The target was DGT23_06025, a UPF0102 family protein from Actinomycetota. Its binding site comprised the N-terminal helix, parts of two strands and a glycine-rich loop near the C-terminus.

Target sequence: MTKVGQALGQWGEDIAAKYLVEQGMVILDRNWRTPSGEIDIIARDVNAVIFCEVKTRRGTAFGDGRESVVGAKSRRLRMLATQWLALSGIRPRTVRFDVVCVLVGGGVAPEVSHVRDAF

Starting design, a 73-residue helical minibinder: PLKEAVEAFRRELRELAEKYERIKAAGDEELASDLKEIIDTARALIKPPKGSSDEEAFRAVLTLLRMVLKALQ

The two are predicted to dock like this:
């Protein structure tokens, strides 16, 4: 990944975090890393804790943001979520796994799509 | 103010386009390709925004230009 690609990814995460706050969520953590992987954004939506993957896409061929997550990635994300919850001490009533897609390059303003319960 | 942001946007886009031409000439095709997509997006937004949602998008892309220019330092 180029240094420009890394900057675009960070920019897309900033946009996604702002979007989630605008939807009434509270950001709990970002870029949470362990030796086994990372979680992009962790947020609270009322009684739910949301573990969110952010995808930043370039160009006009952006899909609707409902791409399926591969089973191995879904399993890893759930394991990471369990670890985060244990360390945080938070005991939410529900846990949700979402995707936020940020599209740049469609000839207009960046577009955000949010797929709830994507995993 | 918006006028200063528009002037900054145009200046920084011009700077990024100049860096792109040098990077392309140097043969760094992956970096050049990444830059081209961002430059094309910014050029589509160079018109002054009309309304609050357009201003947010404009400022979001201005932030991207700045992050990209910083990454190229």
């Amino acid at each position: 990944m180029t240094k420009v690609g890394q900057a675009l990814g960070q920019w897309g995460e900033d946009i996604a975090a702002k979007y989630l706050v605008e939807q009434g969520m509270v950001i709990l953590d970002r870029n949470w890393r362990t030796p086994s992987g990372e979680i992009d954004i962790i947020a609270r939506d009322v009684n739910a804790v949301i573990f969110c993957e952010v995808k930043t896409r370039r160009g006009t061929a952006f899909g609707d943001g409902r791409e399926s997550v591969v089973g191995a990635k879904s399993r890893r994300l759930r394991m990471l979520a369990t670890q985060w919850l244990a360390l945080s001490g938070i005991r939410p009533r529900t846990v949700r796994f979402d995707v936020v897609c940020v599209l740049v390059g469609g000839g207009v303003a960046p577009e955000v799509s949010h797929v709830r319960d994507a995993f | 103010p918006l006028k200063e942001a528009v002037e900054a946007f145009r200046r920084e886009l011009r700077e990024l386009a100049e860096k792109y031409e040098r990077i392309k000439a140097a043969g760094d095709e992956e970096l050049a390709s990444d830059l081209k997509e961002i430059i094309d997006t910014a050029r589509a937004l160079i018109k002054p925004p009309k309304g609050s949602s357009d201003e947010e998008a404009f400022r979001a892309v201005l932030t991207l230009l700045r992050m990209v220019l910083k990454a190229l330092q």

All structures were predicted, and every effect described reflects a computed assessment of the interface rather than a measurement. Each variant was made from, and compared with, the best design so far, termed the incumbent. Mutated residues always belong to the binder.

E30L/A71E altered a helix 2 glutamate resting on target T2 and a helix 3 alanine grazing target K3 and A7. The prediction was a worse binder. L30 stayed against T2 and E71 met K3, contacts that did not explain the loss or implicate either mutation.

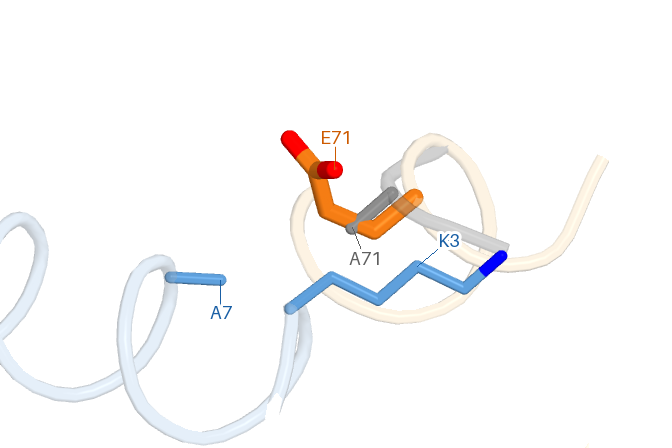
A71E beside target K3 and A7, with the old side chain gray, the new one orange and target residues blue. Dashes in these pictures mark polar contacts in a single prediction; a bond that most other predictions lack is treated as absent in the text.

In D34P/L64Q, the original aspartate hydrogen-bonded to target T2, touched V4 and formed a salt bridge with R58, while the leucine lay against target L8 and W11. The resulting binder was modelled as far looser than the incumbent and could not be placed reliably. Proline may have disrupted helix 2, and glutamine may have suited the hydrophobic patch poorly.

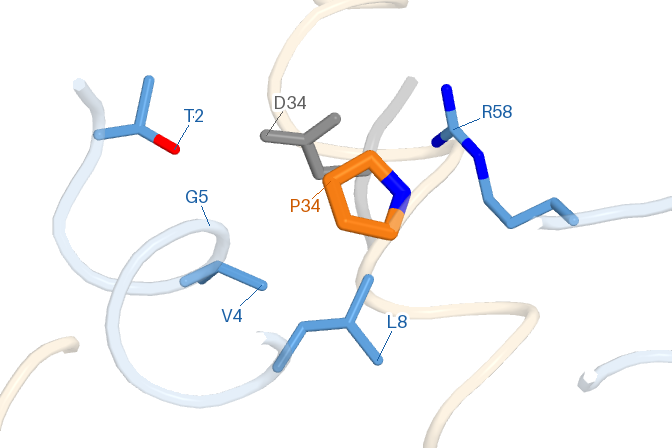
D34P with target T2, V4, G5, L8 and R58.

E30N, which replaced the glutamate lying on target T2, left predicted potency about equal. N30 only brushed T2, suggesting that this contact contributed little.

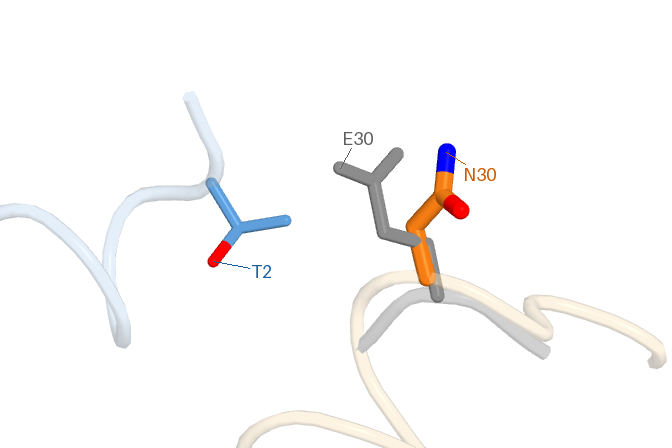
E30N with target T2.

A60Y changed a helix 3 alanine whose backbone hydrogen-bonded to target W11. The modelled interaction was weakened. Y60 kept that bond, contacted target I15 and P110 and hydrogen-bonded to K18, but binder V61 lost target P110 as neighboring contacts rearranged. Accommodating the ring may have cost more than it gained.

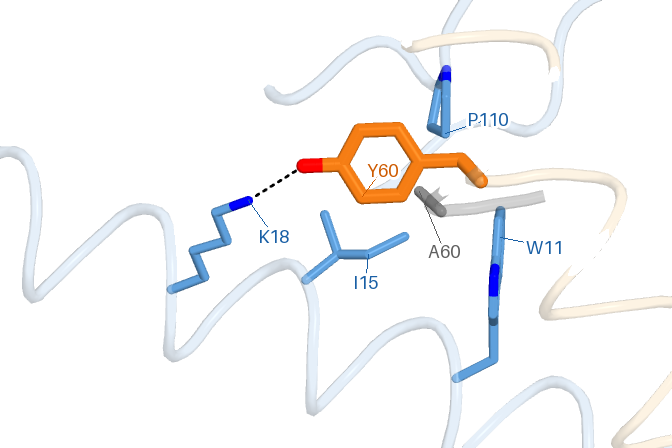
A60Y with target W11, I15, K18 and P110.

L31F exchanged a helix 2 leucine that sat against target V4. This binder was predicted to underperform the incumbent severely. No dependable complex emerged, perhaps because a rigid ring fitted poorly at the start of the target helix.

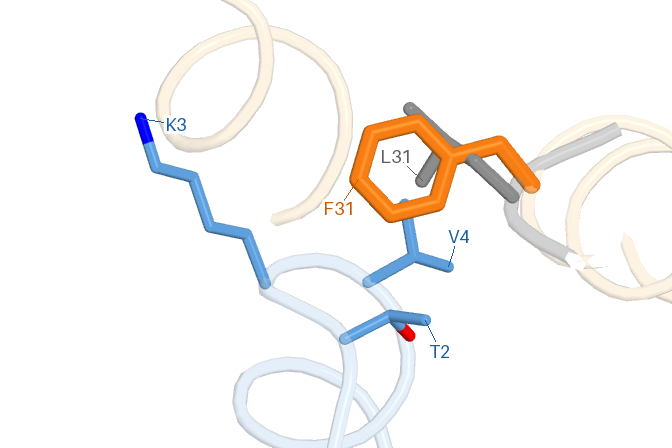
L31F with target T2, K3 and V4.

L64G removed the side chain lying against target L8 and W11. The variant was expected to bind far more weakly, and its placement was uncertain. Glycine probably left a gap in the hydrophobic interface and may also have destabilized helix 3.

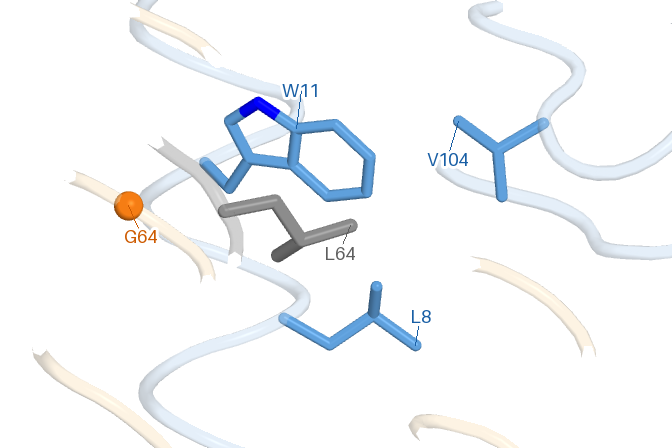
L64G with target L8, W11 and V104.

L31E substituted an acid for the leucine contacting target V4. The computed result was a better binder, which became the incumbent. E31 lay along target T2, K3 and V4, hydrogen-bonding to T2 and to the backbone of K3 and V4. Amides in the first turn of a helix lack their usual partners, so the carboxylate probably served as a cap, which neither leucine nor phenylalanine could do.

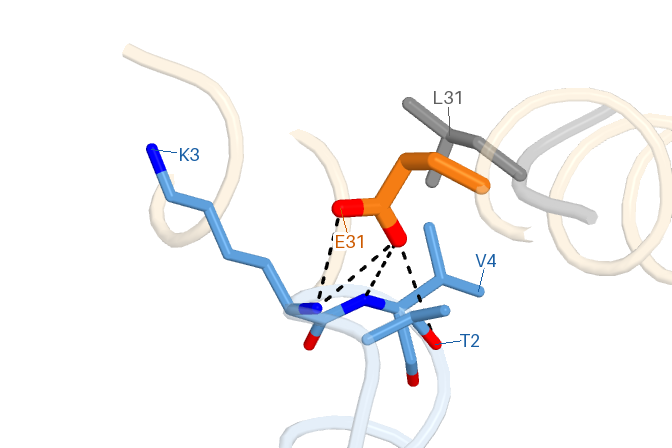
L31E with target T2, K3 and V4.

E56Y replaced a helix 3 glutamate that paired with target K18 but lay near the like-charged E22. The resulting binder was predicted to be about as tight as the incumbent. Y56 merely grazed target I15, and relief of the repulsion may have offset the lost salt bridge.

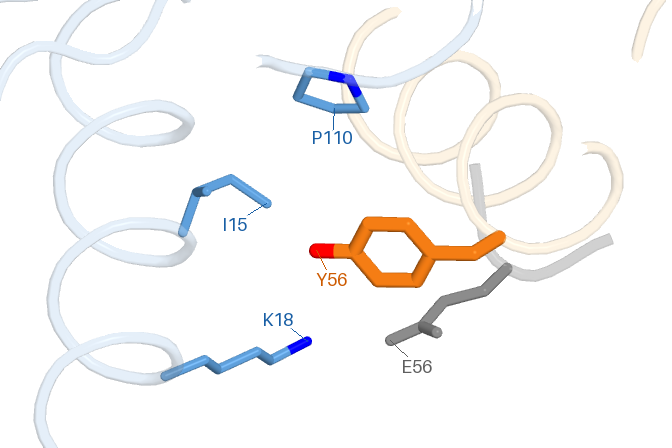
E56Y with target I15, K18 and P110.

V68I enlarged a helix 3 residue in contact with target V4. Modelled potency was essentially unchanged. I68 still met V4, although binder T63 lost contact with target W11. The position apparently accepted either branched hydrophobic side chain.

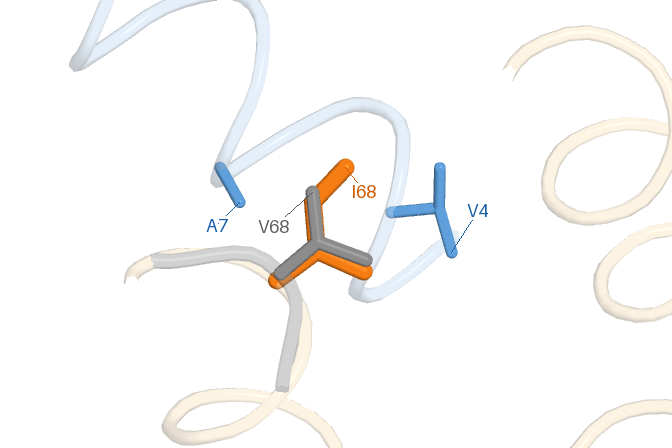
V68I with target V4 and A7.

E37D/L64V shortened both a helix 2 glutamate salt-bridged to target R58 and the leucine against target L8 and W11. The predicted interaction was greatly weakened, with no reliable binding mode. Either side chain may have fallen short of its partners, but the two effects were not separated.

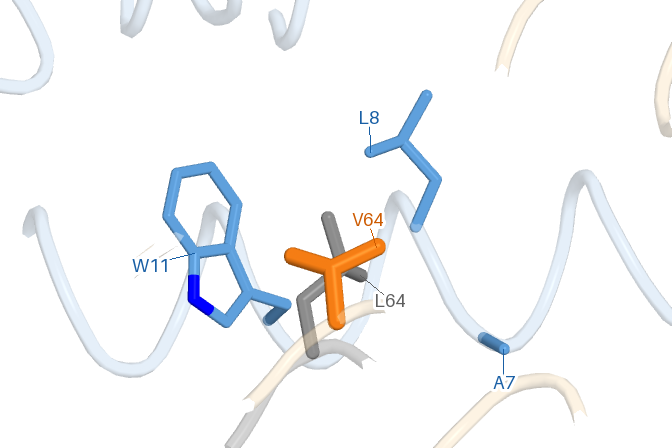
L64V with target A7, L8 and W11.

A60Y/L64M changed the alanine touching target W11 and P110 together with the leucine on target L8 and W11. In the prediction, this binder fell far behind the incumbent and had no well-defined position. A60Y alone had been unfavorable in the starting design, so the loss could not be assigned to methionine alone.

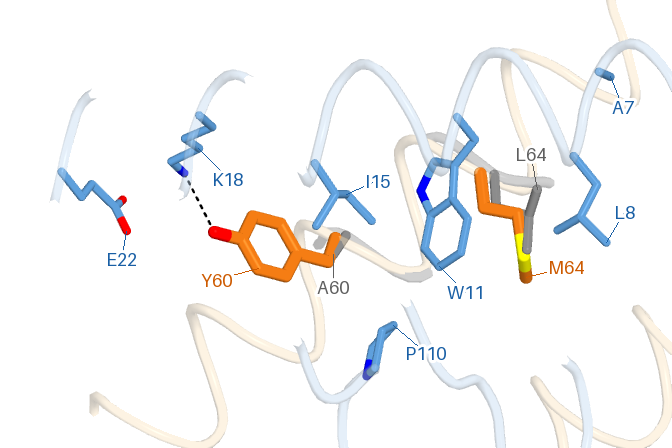
A60Y/L64M with target L8, W11, I15, K18 and P110.

E31Y replaced the glutamate hydrogen-bonded to target T2, K3 and V4. The variant was expected to bind more weakly than the incumbent. Y31 rested on T2 and V4 without those bonds, consistent with loss of the cap. Elsewhere, binder T41 gained a hydrogen bond to the target G105 backbone, but binder E37 lost its salt bridge to target R58.

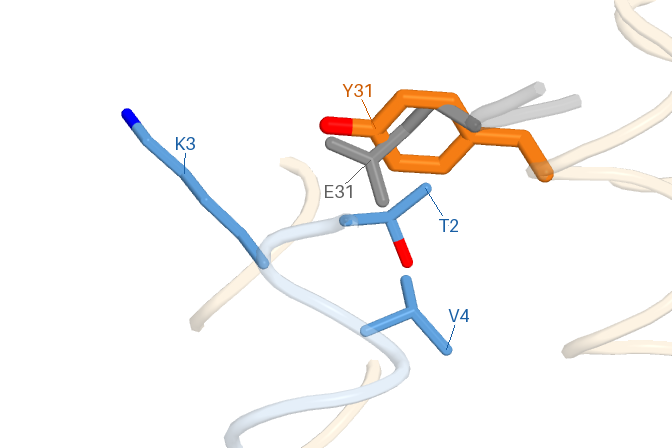
E31Y with target T2, K3 and V4.

E31T/L72W altered the same hydrogen-bonding glutamate and a helix 3 leucine contacting target K3 and V4. The prediction was a much worse binder. T31 scarcely reached target T2 and V4, W72 retained V4, and the bridge from binder E37 to target R58 was lost. Threonine was probably too short to cap the helix, although the bulky tryptophan may have contributed.

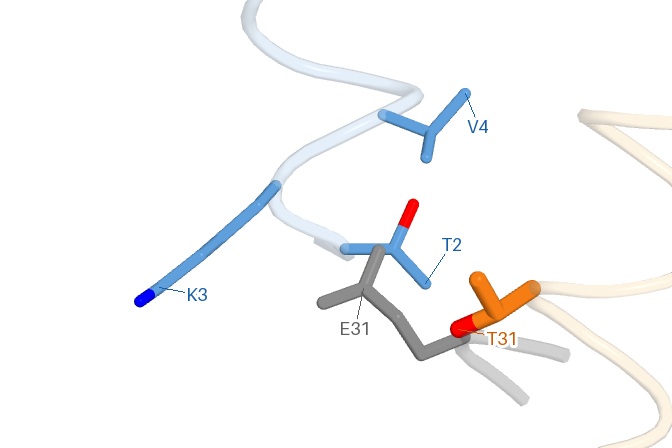
E31T with target T2, K3 and V4.

K19V/E56R changed a helix 1 lysine with no persistent target contact and the glutamate near target K18 and E22. The resulting binder was computed to be about as tight as the incumbent. V19 made no stable contact, while R56 formed a salt bridge with target E22. Like E56Y, this suggested that charge at position 56 mattered little.

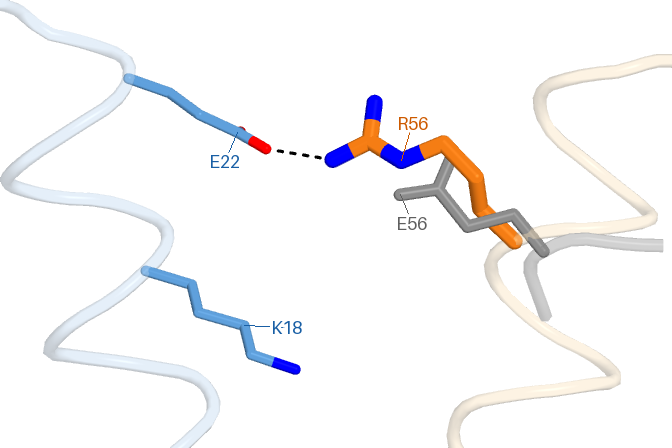
E56R with target K18 and E22.

L45F/A60D replaced a helix 2 leucine on target V108 and the alanine beside target W11 and P110. The pair raised predicted potency, and both mutations joined L31E in the incumbent. F45 covered target V108 and A109, while D60 kept the backbone bond to target W11, touched I15 and formed a salt bridge with K18. A compact acid may have engaged the lysine without the bulk of tyrosine, and phenylalanine may have improved loop packing, but neither was tested alone.

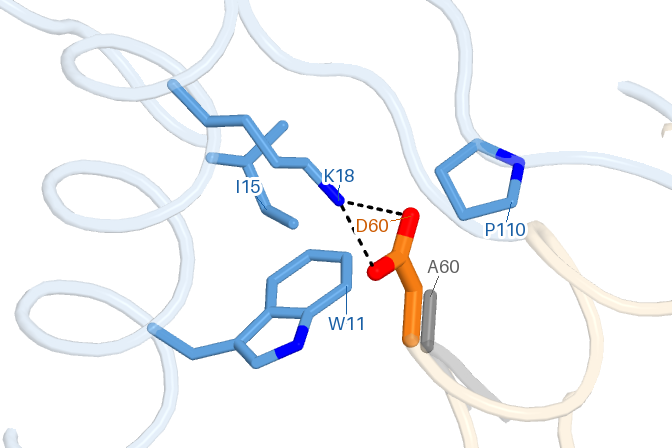
A60D with target W11, I15, K18 and P110.

T41Y exchanged a helix 2 threonine resting on target G105. The modelled interaction was strengthened, and the mutation was retained. Y41 lay across target V104, G105 and G107 and hydrogen-bonded to the V108 backbone. Glycines leave the main chain exposed, which probably suited a flat ring with a polar tip.

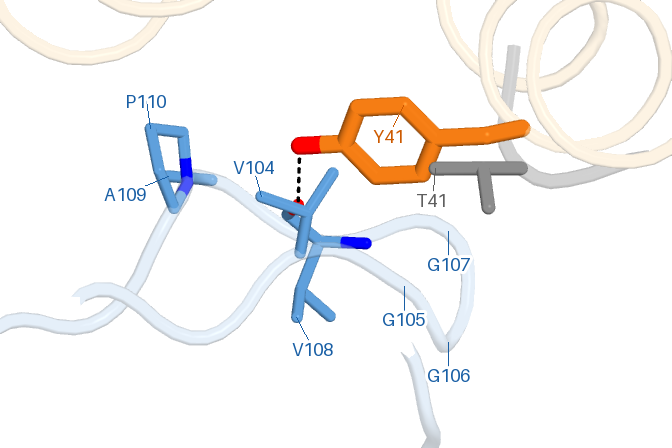
T41Y with target residues V104 through P110.

A17N altered a helix 1 residue that made no sustained contact with the target. This binder was predicted to roughly match the incumbent, presumably because N17 also lay outside the interface.

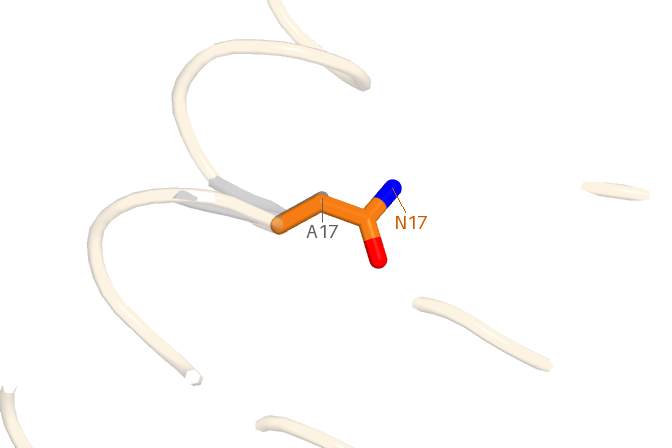
A17N, with no target residue near enough to draw.

I23L changed another helix 1 residue lacking a stable target contact. The variant was expected to bind about as tightly as the incumbent. L23 likewise left the target unengaged, which probably explained the neutral result.

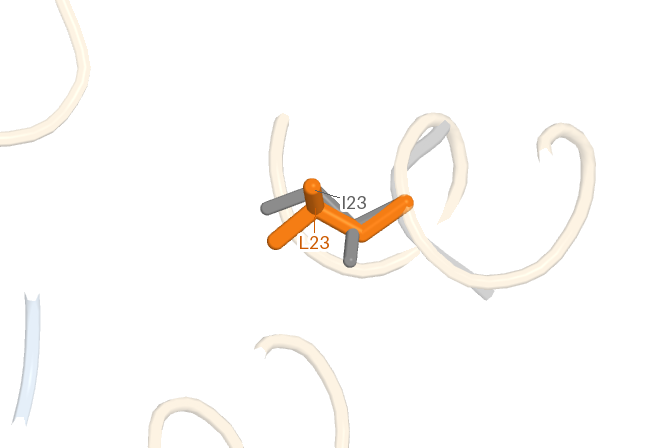
I23L, with no target residue near enough to draw.

The best design overall was L31E/T41Y/L45F/A60D, which ranked far above the start and had a confidently predicted interface.

Final sequence: PLKEAVEAFRRELRELAEKYERIKAAGDEEEASDLKEIIDYARAFIKPPKGSSDEEAFRDVLTLLRMVLKALQ

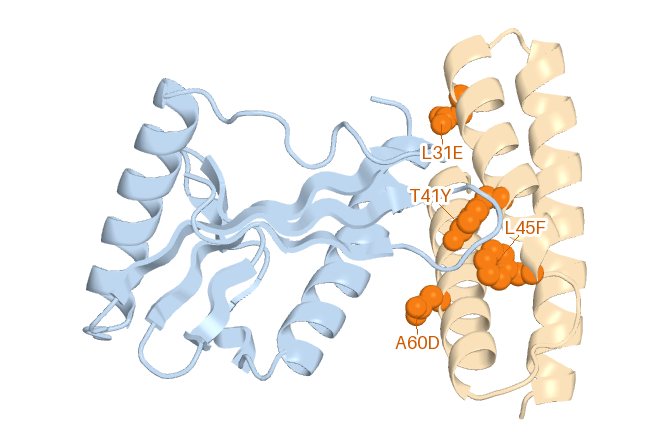
The final complex, with the target pale blue, the binder pale orange and the side chains of L31E/T41Y/L45F/A60D as orange spheres.

The predictions favored a binder that engaged this target through helices 2 and 3, with a hydrophobic center flanked by specific polar contacts. At the center, binder L64 lay against target L8 and W11, with aliphatic residues at binder positions 35, 68 and 72 around target V4. The best-supported gains came from glutamate at 31, placed to cap the target helix, and tyrosine at 41, spread over the glycine-rich loop. Phenylalanine at 45 against that loop and aspartate at 60 facing target K18 were favored as a pair. Binder D34 and E37 supplied acids for target R58, although their individual value was not isolated.

The predictions disfavored aromatic residues at 31, tyrosine at 60 and glycine at 64. Every double mutant that replaced L64 also fared very poorly, as did E31T/L72W, and E30L/A71E brought a smaller loss. Asparagine at 30, isoleucine at 68 and the substitutions tried at 56 and in helix 1 made little predicted difference.